Q: The target is carbon monoxide dehydrogenase from Bacillales.

Target sequence: MKKRFLIVLLLTGALINISINETVNAQSSDSPQPLEEFFPKIGYKTVESALKDFEQHYKKELKLPLRVPPISFTHRFGRFNNLDGDMNDTFELTMISDQFPQNHFKIDVRPVQHKIPFKKYISKVLKLKNGSDAAYINNPRFGFNMLVFERDGWQYMFGVDRDVSDKVTSEVLIEIANSIDYTNESIS

Starting binder: MEEDDEKEFRRLLAEFRKLIEKLSKPARHALDMWLDFSELIPENFPETIDYIIKILREIEEKI

The two are predicted to dock like this:
Amino acid sequence: MKKRFLIVLLLTGALINISINETVNAQSSDSPQPLEEFFPKIGYKTVESALKDFEQHYKKELKLPLRVPPISFTHRFGRFNNLDGDMNDTFELTMISDQFPQNHFKIDVRPVQHKIPFKKYISKVLKLKNGSDAAYINNPRFGFNMLVFERDGWQYMFGVDRDVSDKVTSEVLIEIANSIDYTNESIS
Amino acid sequence: MEEDDEKEFRRLLAEFRKLIEKLSKPARHALDMWLDFSELIPENFPETIDYIIKILREIEEKI
């Protein structure tokens, strides 16, 4: 592994230690922040606003699926990650429930020029409606199952909690992926 | 040693996991996915590891 990672991790670790001396007062108030207050504080915003920022940054449209998993959600957030270096600029959509913590669905998007090459842990390869491949990751070492595929110069990654995998199967994730509507796929 | 570097990276991830333990269950589940994501990235893609670290650092600063 690179010594550059070691230096960065050590500096970050020092900052983390300062902030974790939390037991003084937050525990006495005893109520977690509502999700609609917490997620904006950590850089989330509306899906529409994050999508606009991402598309303006790349000067290219990003299409999102028209379908969502068949489980209930209470909140929906977007995030445009615009960090140092071009490789770090990504779009995130997250759907969560404050009633059912396992009800979590995430979409992460990056240009294929910066794609993550998922070769480990692929459980199976499935076909999208347009004939391209999608990789499904289902491994008990992780708390999430994932579907990874490429469309229109983007790498998409869908994530769901393993605890909802009986309802949000790989077939459901494929149907969600197939609902991404690009202009030359009007009807199948 | 490369194994020492990986051990220290995993220590940072464990510290982040401890920081998020006091959050509500839905918030913790959503942020836990970033930690699982780091386990999926191949070791020979250091730019992607650096990306994960920068995302976690930005979230941590605002918690």
């Amino acid at each position: 592994m690179k010594k550059r990672f070691l230096i960065v991790l050590l500096l970050t670790g020092a900052l983390i230690n300062i902030s974790i001396n939390e037991t003084v007062n937050a525990q006495s108030s005893d109520s977690p922040q509502p999700l609609e207050e917490f997620f904006p504080k950590i850089g989330y915003k509306t899906v529409e606003s994050a999508l606009k920022d991402f598309e303006q940054h790349y000067k290219k449209e990003l299409k999102l699926p028209l379908r969502v998993p068949p489980i209930s959600f209470t909140h929906r957030f977007g995030r445009f990650n615009n960090l140092d270096g071009d490789m770090n600029d990504t779009f995130e959509l997250t759907m969560i429930s404050d009633q059912f913590p396992q009800n979590h669905f995430k979409i992460d998007v990056r240009p294929v020029q910066h794609k993550i090459p998922f070769k480990k842990y692929i459980s199976k390869v499935l076909k999208l409606k347009n004939g391209s491949d999608a990789a499904y990751i289902n491994n008990p070492r992780f708390g999430f199952n994932m579907l990874v595929f490429e469309r229109d110069g983007w790498q998409y990654m869908f994530g769901v909690d393993r605890d909802v995998s009986d309802k949000v199967t790989s077939e459901v994730l494929i149907e969600i992926a197939n609902s991404i509507d690009y202009t030359n796929e009007s009807i199948s | 040693m490369e194994e020492d570097d990986e051990k220290e990276f995993r220590r940072l991830l464990a510290e982040f996991r401890k920081l998020i333990e006091k959050l509500s269950k839905p918030a913790r589940h959503a942020l836990d996915m970033w930690l699982d994501f780091s386990e999926l990235i191949p070791e020979n893609f250091p730019e992607t590891i650096d990306y994960i670290i920068k995302i976690l650092r930005e979230i941590e600063e605002k918690i």

A: Every structure and binding outcome here is a computer prediction, not a measurement.

Q: The first round is P46T/I63F. The binder's P46 has no steady contact, and its I63 rests on target F38. Is recognition predicted to be compromised?

A: Yes, severely. The model cannot place the variant confidently, so contacts offer no explanation, and either mutation could be responsible.

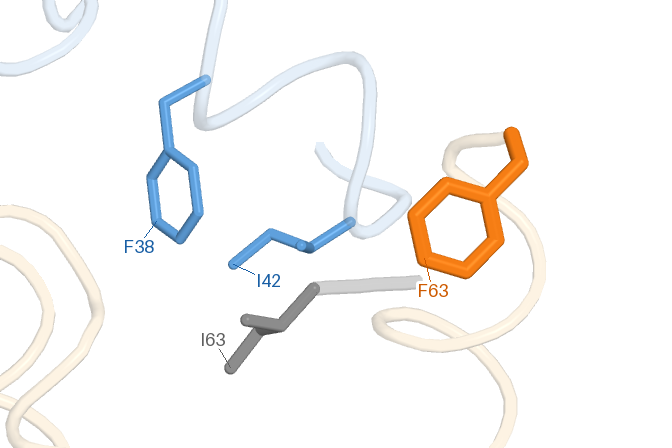
I63F laid onto the earlier pose near target F38 and I42, with the old side chain gray, the new one orange and target residues blue. The close-ups each come from a single predicted structure, whose polar contacts are dashed; the text counts only contacts that most of the models share.

Q: In helix 3, binder Y51 lies against target N88 and T90, hydrogen-bonding to the latter. Does Y51H enhance predicted affinity?

A: No, it is diminished. The binder shifts, and histidine only grazes target R79. The shorter ring probably cannot reach tyrosine's partners.

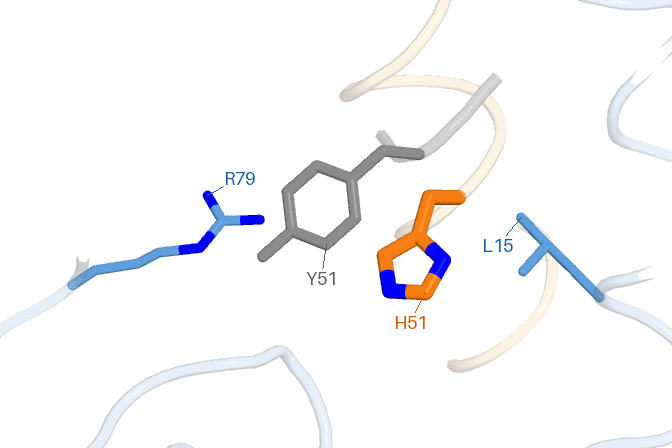
Y51H near target L15 and R79, with the old binder laid onto the new pose.

Q: Binder L12 has no steady contact, while D36 touches target F144 and hydrogen-bonds to the G143 backbone. With L12Y/D36A, is modelled binding tightened or loosened?

A: Seemingly neither, so the starting design stays the incumbent. Tyrosine finds no partner, and alanine keeps the F144 contact in a shifted pose. The lost hydrogen bond looks dispensable in this pairing.

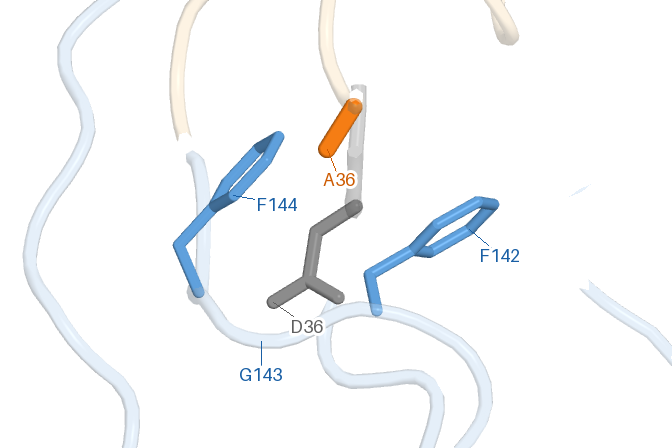
D36A beside target F142, G143 and F144.

Q: Binder E43 brushes target K120, and binder K62 leans on target I42. Does E43D/K62I lose predicted affinity?

A: Yes, affinity is lost in the model. No reliable pose emerges to show which mutation matters.

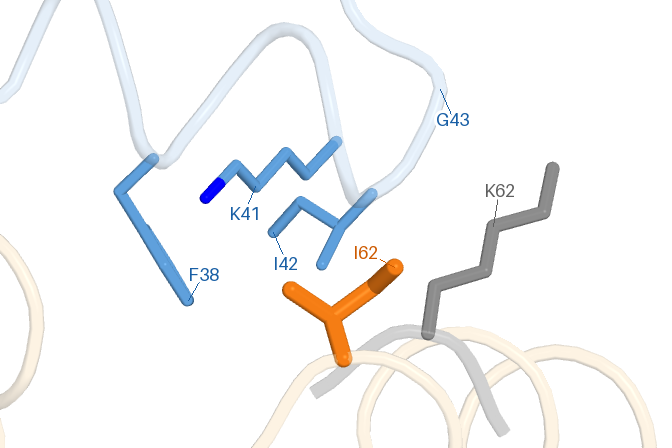
K62I near target F38, K41, I42 and G43.

Q: In helix 2, binder H29 touches target P101 and hydrogen-bonds to D161. Does H29R compromise modelled recognition?

A: No, it improves greatly, and this variant becomes the incumbent. Arginine lies along target P101 and Q102 and forms salt bridges with both D161 and D163. Its reach and positive charge likely suit this acidic pair better than the mostly neutral histidine.

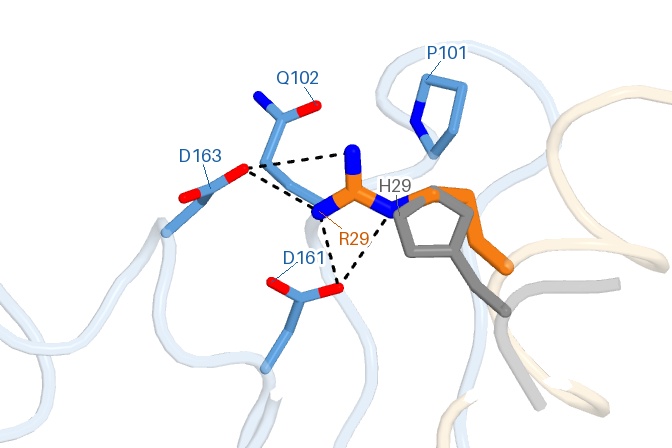
H29R with target P101, Q102, D161 and D163.

Q: Binder S24 skims target P32, Q33 and L35, and binder K25 touches target P101. Does S24A/K25R enhance predicted affinity over the incumbent?

A: No, it is sharply diminished. The pose moves, alanine has no steady contact, and the new arginine pairs with target D161 and D163. It may compete with binder R29, or losing serine may unsettle the start of helix 2.

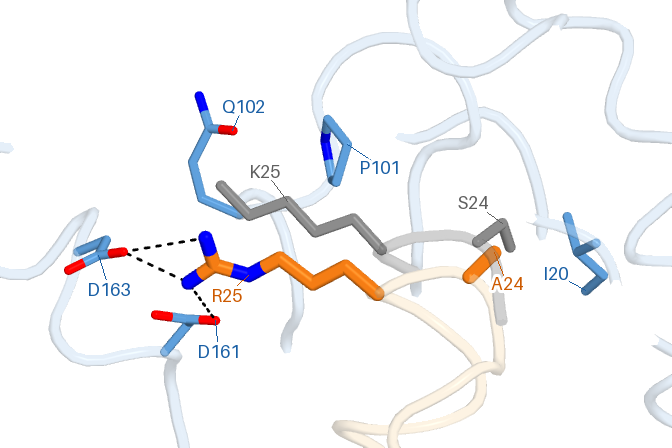
S24A/K25R near target P101, Q102, D161 and D163, with the old binder laid onto the new pose.

Q: Binder L19 now has no steady contact. Binder N44 touches target F118 and hydrogen-bonds to the K119 and K120 backbone. Does L19K/N44Q tighten or loosen modelled binding?

A: It tightens, by the look of it, and both mutations join the incumbent. Glutamine keeps those interactions and adds packing against target I116 and K120, while lysine stays off the interface. Glutamine's extra length is a plausible reason, though neither mutation is tried alone.

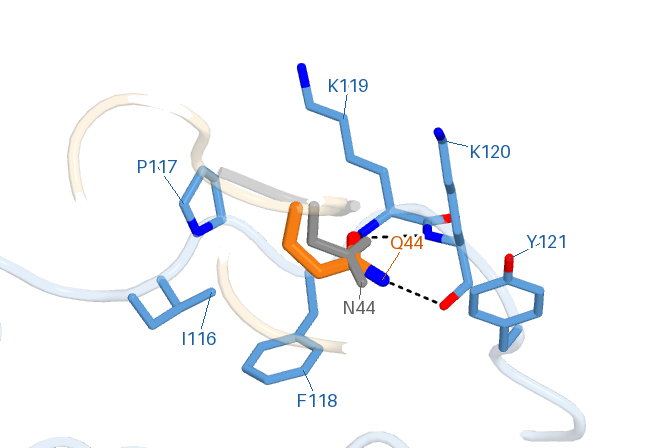
N44Q against the target loop from I116 to Y121.

Q: Early in helix 2, binder P26 nestles among target L35, S97, D98 and P101. Does P26V lose predicted affinity?

A: Yes, a great deal. Valine exchanges target S97 and D98 for I96, the binder shifts, and its W34 loses target E92 and K106. Proline's rigid ring may set the angle of the helix.

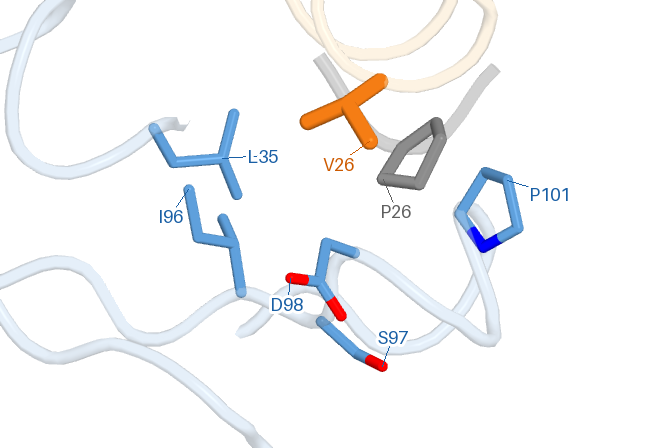
P26V among target L35, I96, S97, D98 and P101.

Q: Binder F37 sits against target K106, F144, M146 and G159. Does F37M compromise modelled recognition?

A: No, it is essentially unaffected, and the incumbent stays. Methionine keeps all those partners except K106, suggesting that this site needs hydrophobic bulk more than an aromatic ring.

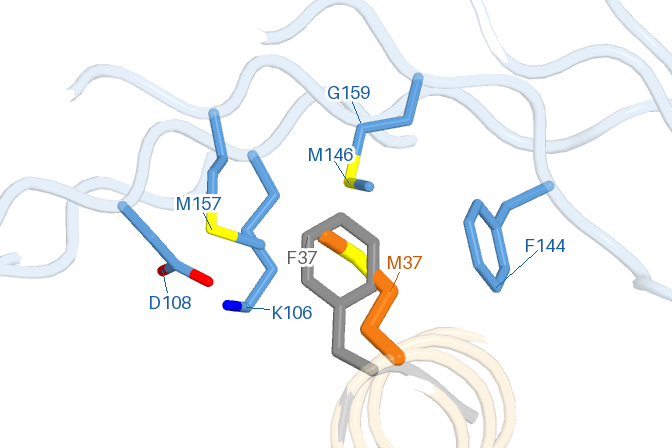
F37M near target K106, F144, M146 and G159.

Q: Binder A30 grazes target F39, I96 and H104, while binder M33 packs against target H104, K106, F144, G159 and V160. Does A30L/M33L enhance predicted affinity?

A: No, it falls steeply. L30 presses on alanine's neighbours, but the pose shifts and L33 touches only target G143. Crowding at 30, branching at 33, or both may push the helix out of place.

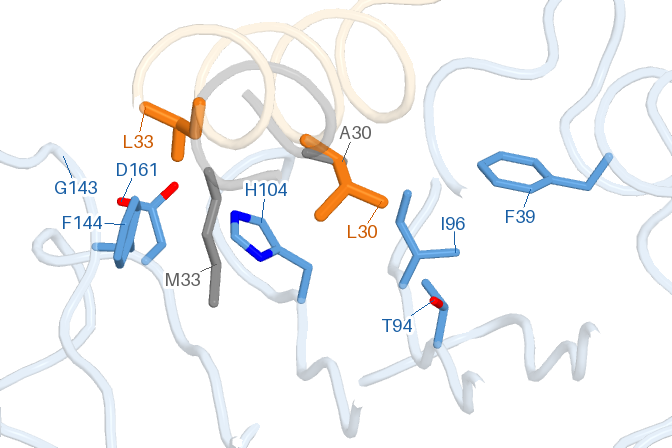
A30L/M33L near target F39, I96, H104 and G143.

Q: Binder E43 now hydrogen-bonds to target Y121 and forms a salt bridge with R141. With E43K, is modelled binding tightened or loosened?

A: Loosened, it appears. Both interactions vanish, and lysine puts a positive charge beside target R141, which probably repels it.

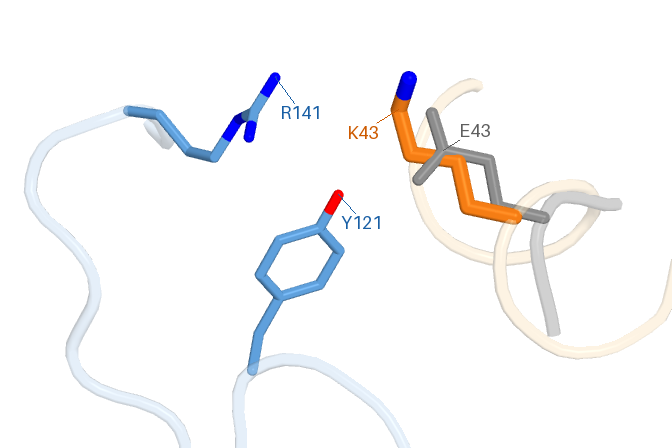
E43K beside target Y121 and R141.

Q: In helix 3, binder E58 forms a salt bridge with target R79. Does E58I lose predicted affinity?

A: Yes, heavily. The binder moves, and isoleucine settles on target K41 and I42. That packing apparently cannot replace a charge pair that may hold the helix in position.

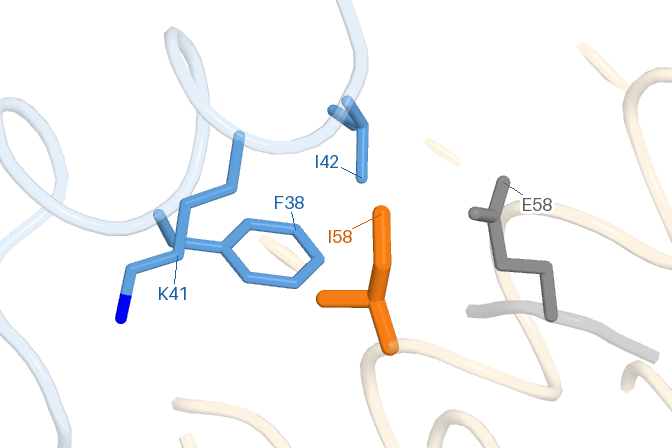
E58I near target F38, K41 and I42, with the old binder laid onto the new pose.

Q: Binder A27 rests on target F38. Does A27G compromise modelled recognition?

A: Yes, it is compromised. Glycine only brushes target L35 and F39. Removing the methyl group likely costs both packing and helix stability.

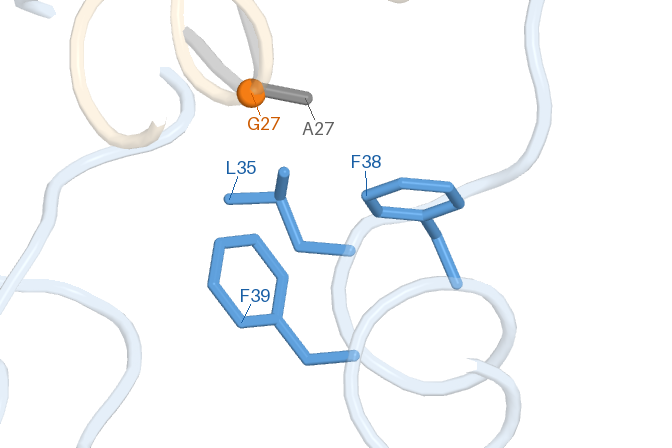
A27G near target L35, F38 and F39.

Q: Binder L40 contacts target F118, Y121, F142, F144 and M146. Binder Y51 now touches target L83, G85 and N88, hydrogen-bonding to D89 and the N81 and L83 backbone. Does L40I/Y51H enhance predicted affinity?

A: No, it is diminished. Isoleucine loses target F118 and M146, and histidine holds only N88. Y51H alone was unfavorable earlier, so the share due to L40I is unclear.

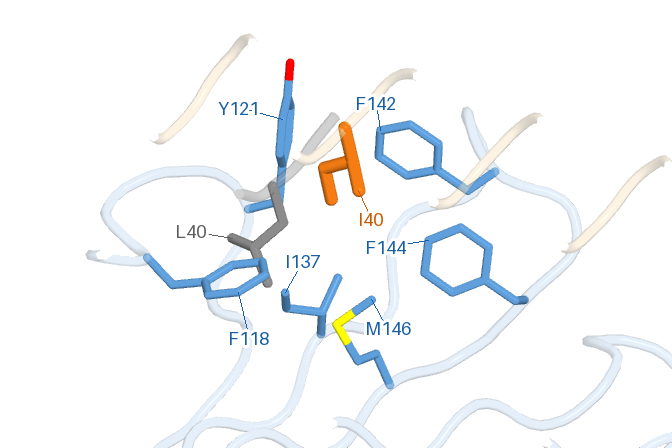
L40I among target F118, Y121, F142, F144 and M146.

Q: Binder T48 lightly touches target N88 and I116. Does T48S tighten or loosen modelled binding?

A: Seemingly neither, and the incumbent is kept. Serine has no steady contact, so threonine's methyl probably adds little.

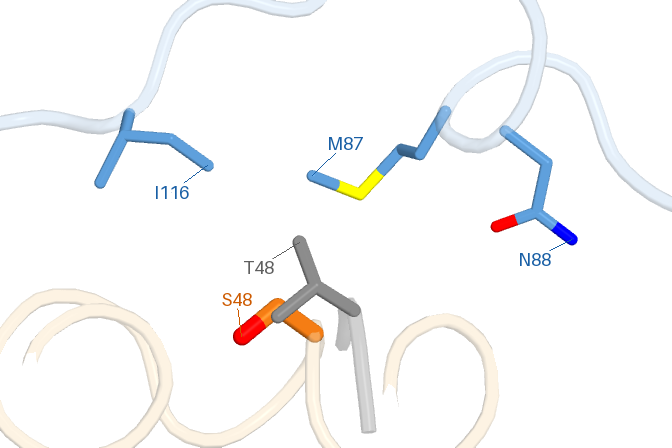
T48S near target M87, N88 and I116.

Q: Binder W34 hydrogen-bonds to target E92 and lies against K106. In the loop after helix 2, binder F45 covers target M87, I116 and P117. Does W34F/F45P lose predicted affinity?

A: Yes, by a wide margin, and the pose shifts. Phenylalanine lacks tryptophan's hydrogen-bond donor and only skims target K106, while proline loses the loop's contacts. Either loss could explain it.

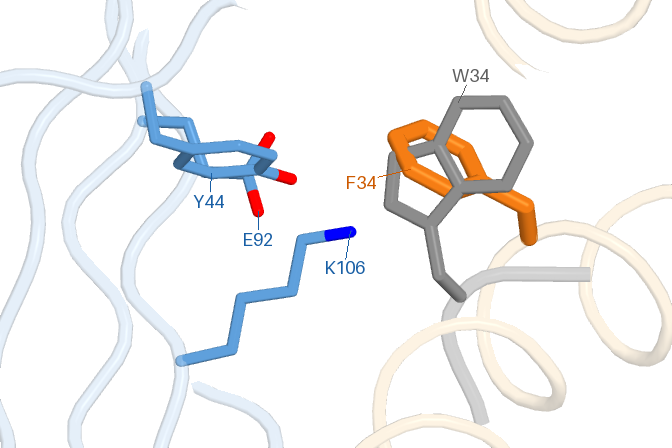
W34F near target Y44, E92 and K106.

Q: Binder M33 lies on the target strands around H104 and G159, and binder I59 touches target I42 and R79. Does M33L/I59D compromise modelled recognition?

A: Yes, badly. In a shifted pose, leucine contacts target H104, G143 and D161, and aspartate trades isoleucine's packing for a salt bridge with target K41. Both variants containing M33L fare poorly, which casts suspicion on it without isolating it.

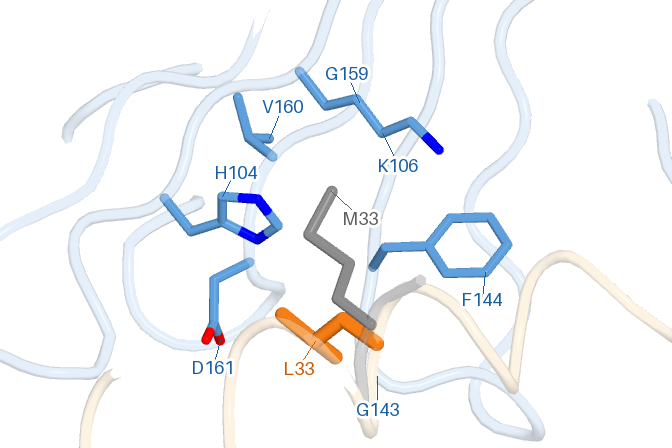
M33L near target H104, K106, G143, G159 and D161.

Q: Which design comes out best overall?

A: The one carrying L19K/H29R/N44Q, predicted to bind far better than the start, with a confidently modelled interface.

Final binder: MEEDDEKEFRRLLAEFRKKIEKLSKPARRALDMWLDFSELIPEQFPETIDYIIKILREIEEKI

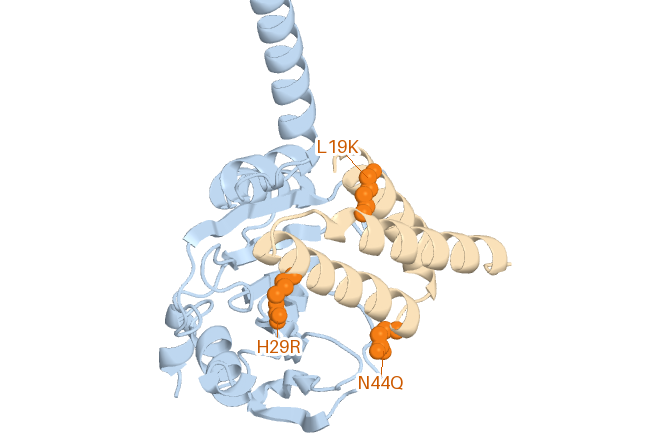
The final complex, with the target pale blue, the binder pale orange and the mutated side chains as orange spheres.

Q: What does this target want from a binder?

A: The predictions favor matching its charges: arginine at binder position 29 for target D161 and D163, and glutamates at 43 and 58 for target R141 and R79. They also favor the binder's proline at 26, alanine at 27, a large hydrophobic residue at 37 and tyrosine at 51.

Paired mutations give weaker support for the binder's glutamine at 44 and for keeping M33, W34, L40, F45 and I59, which supply much of the packing. Binder positions 36 and 48 look tolerant of smaller side chains.

The predictions argue against a positive charge facing target R141, a hydrophobic replacement for the glutamate facing target R79, and glycine at binder position 27. New contacts that come with a displaced binder also warrant caution, since even added salt bridges accompany large predicted losses.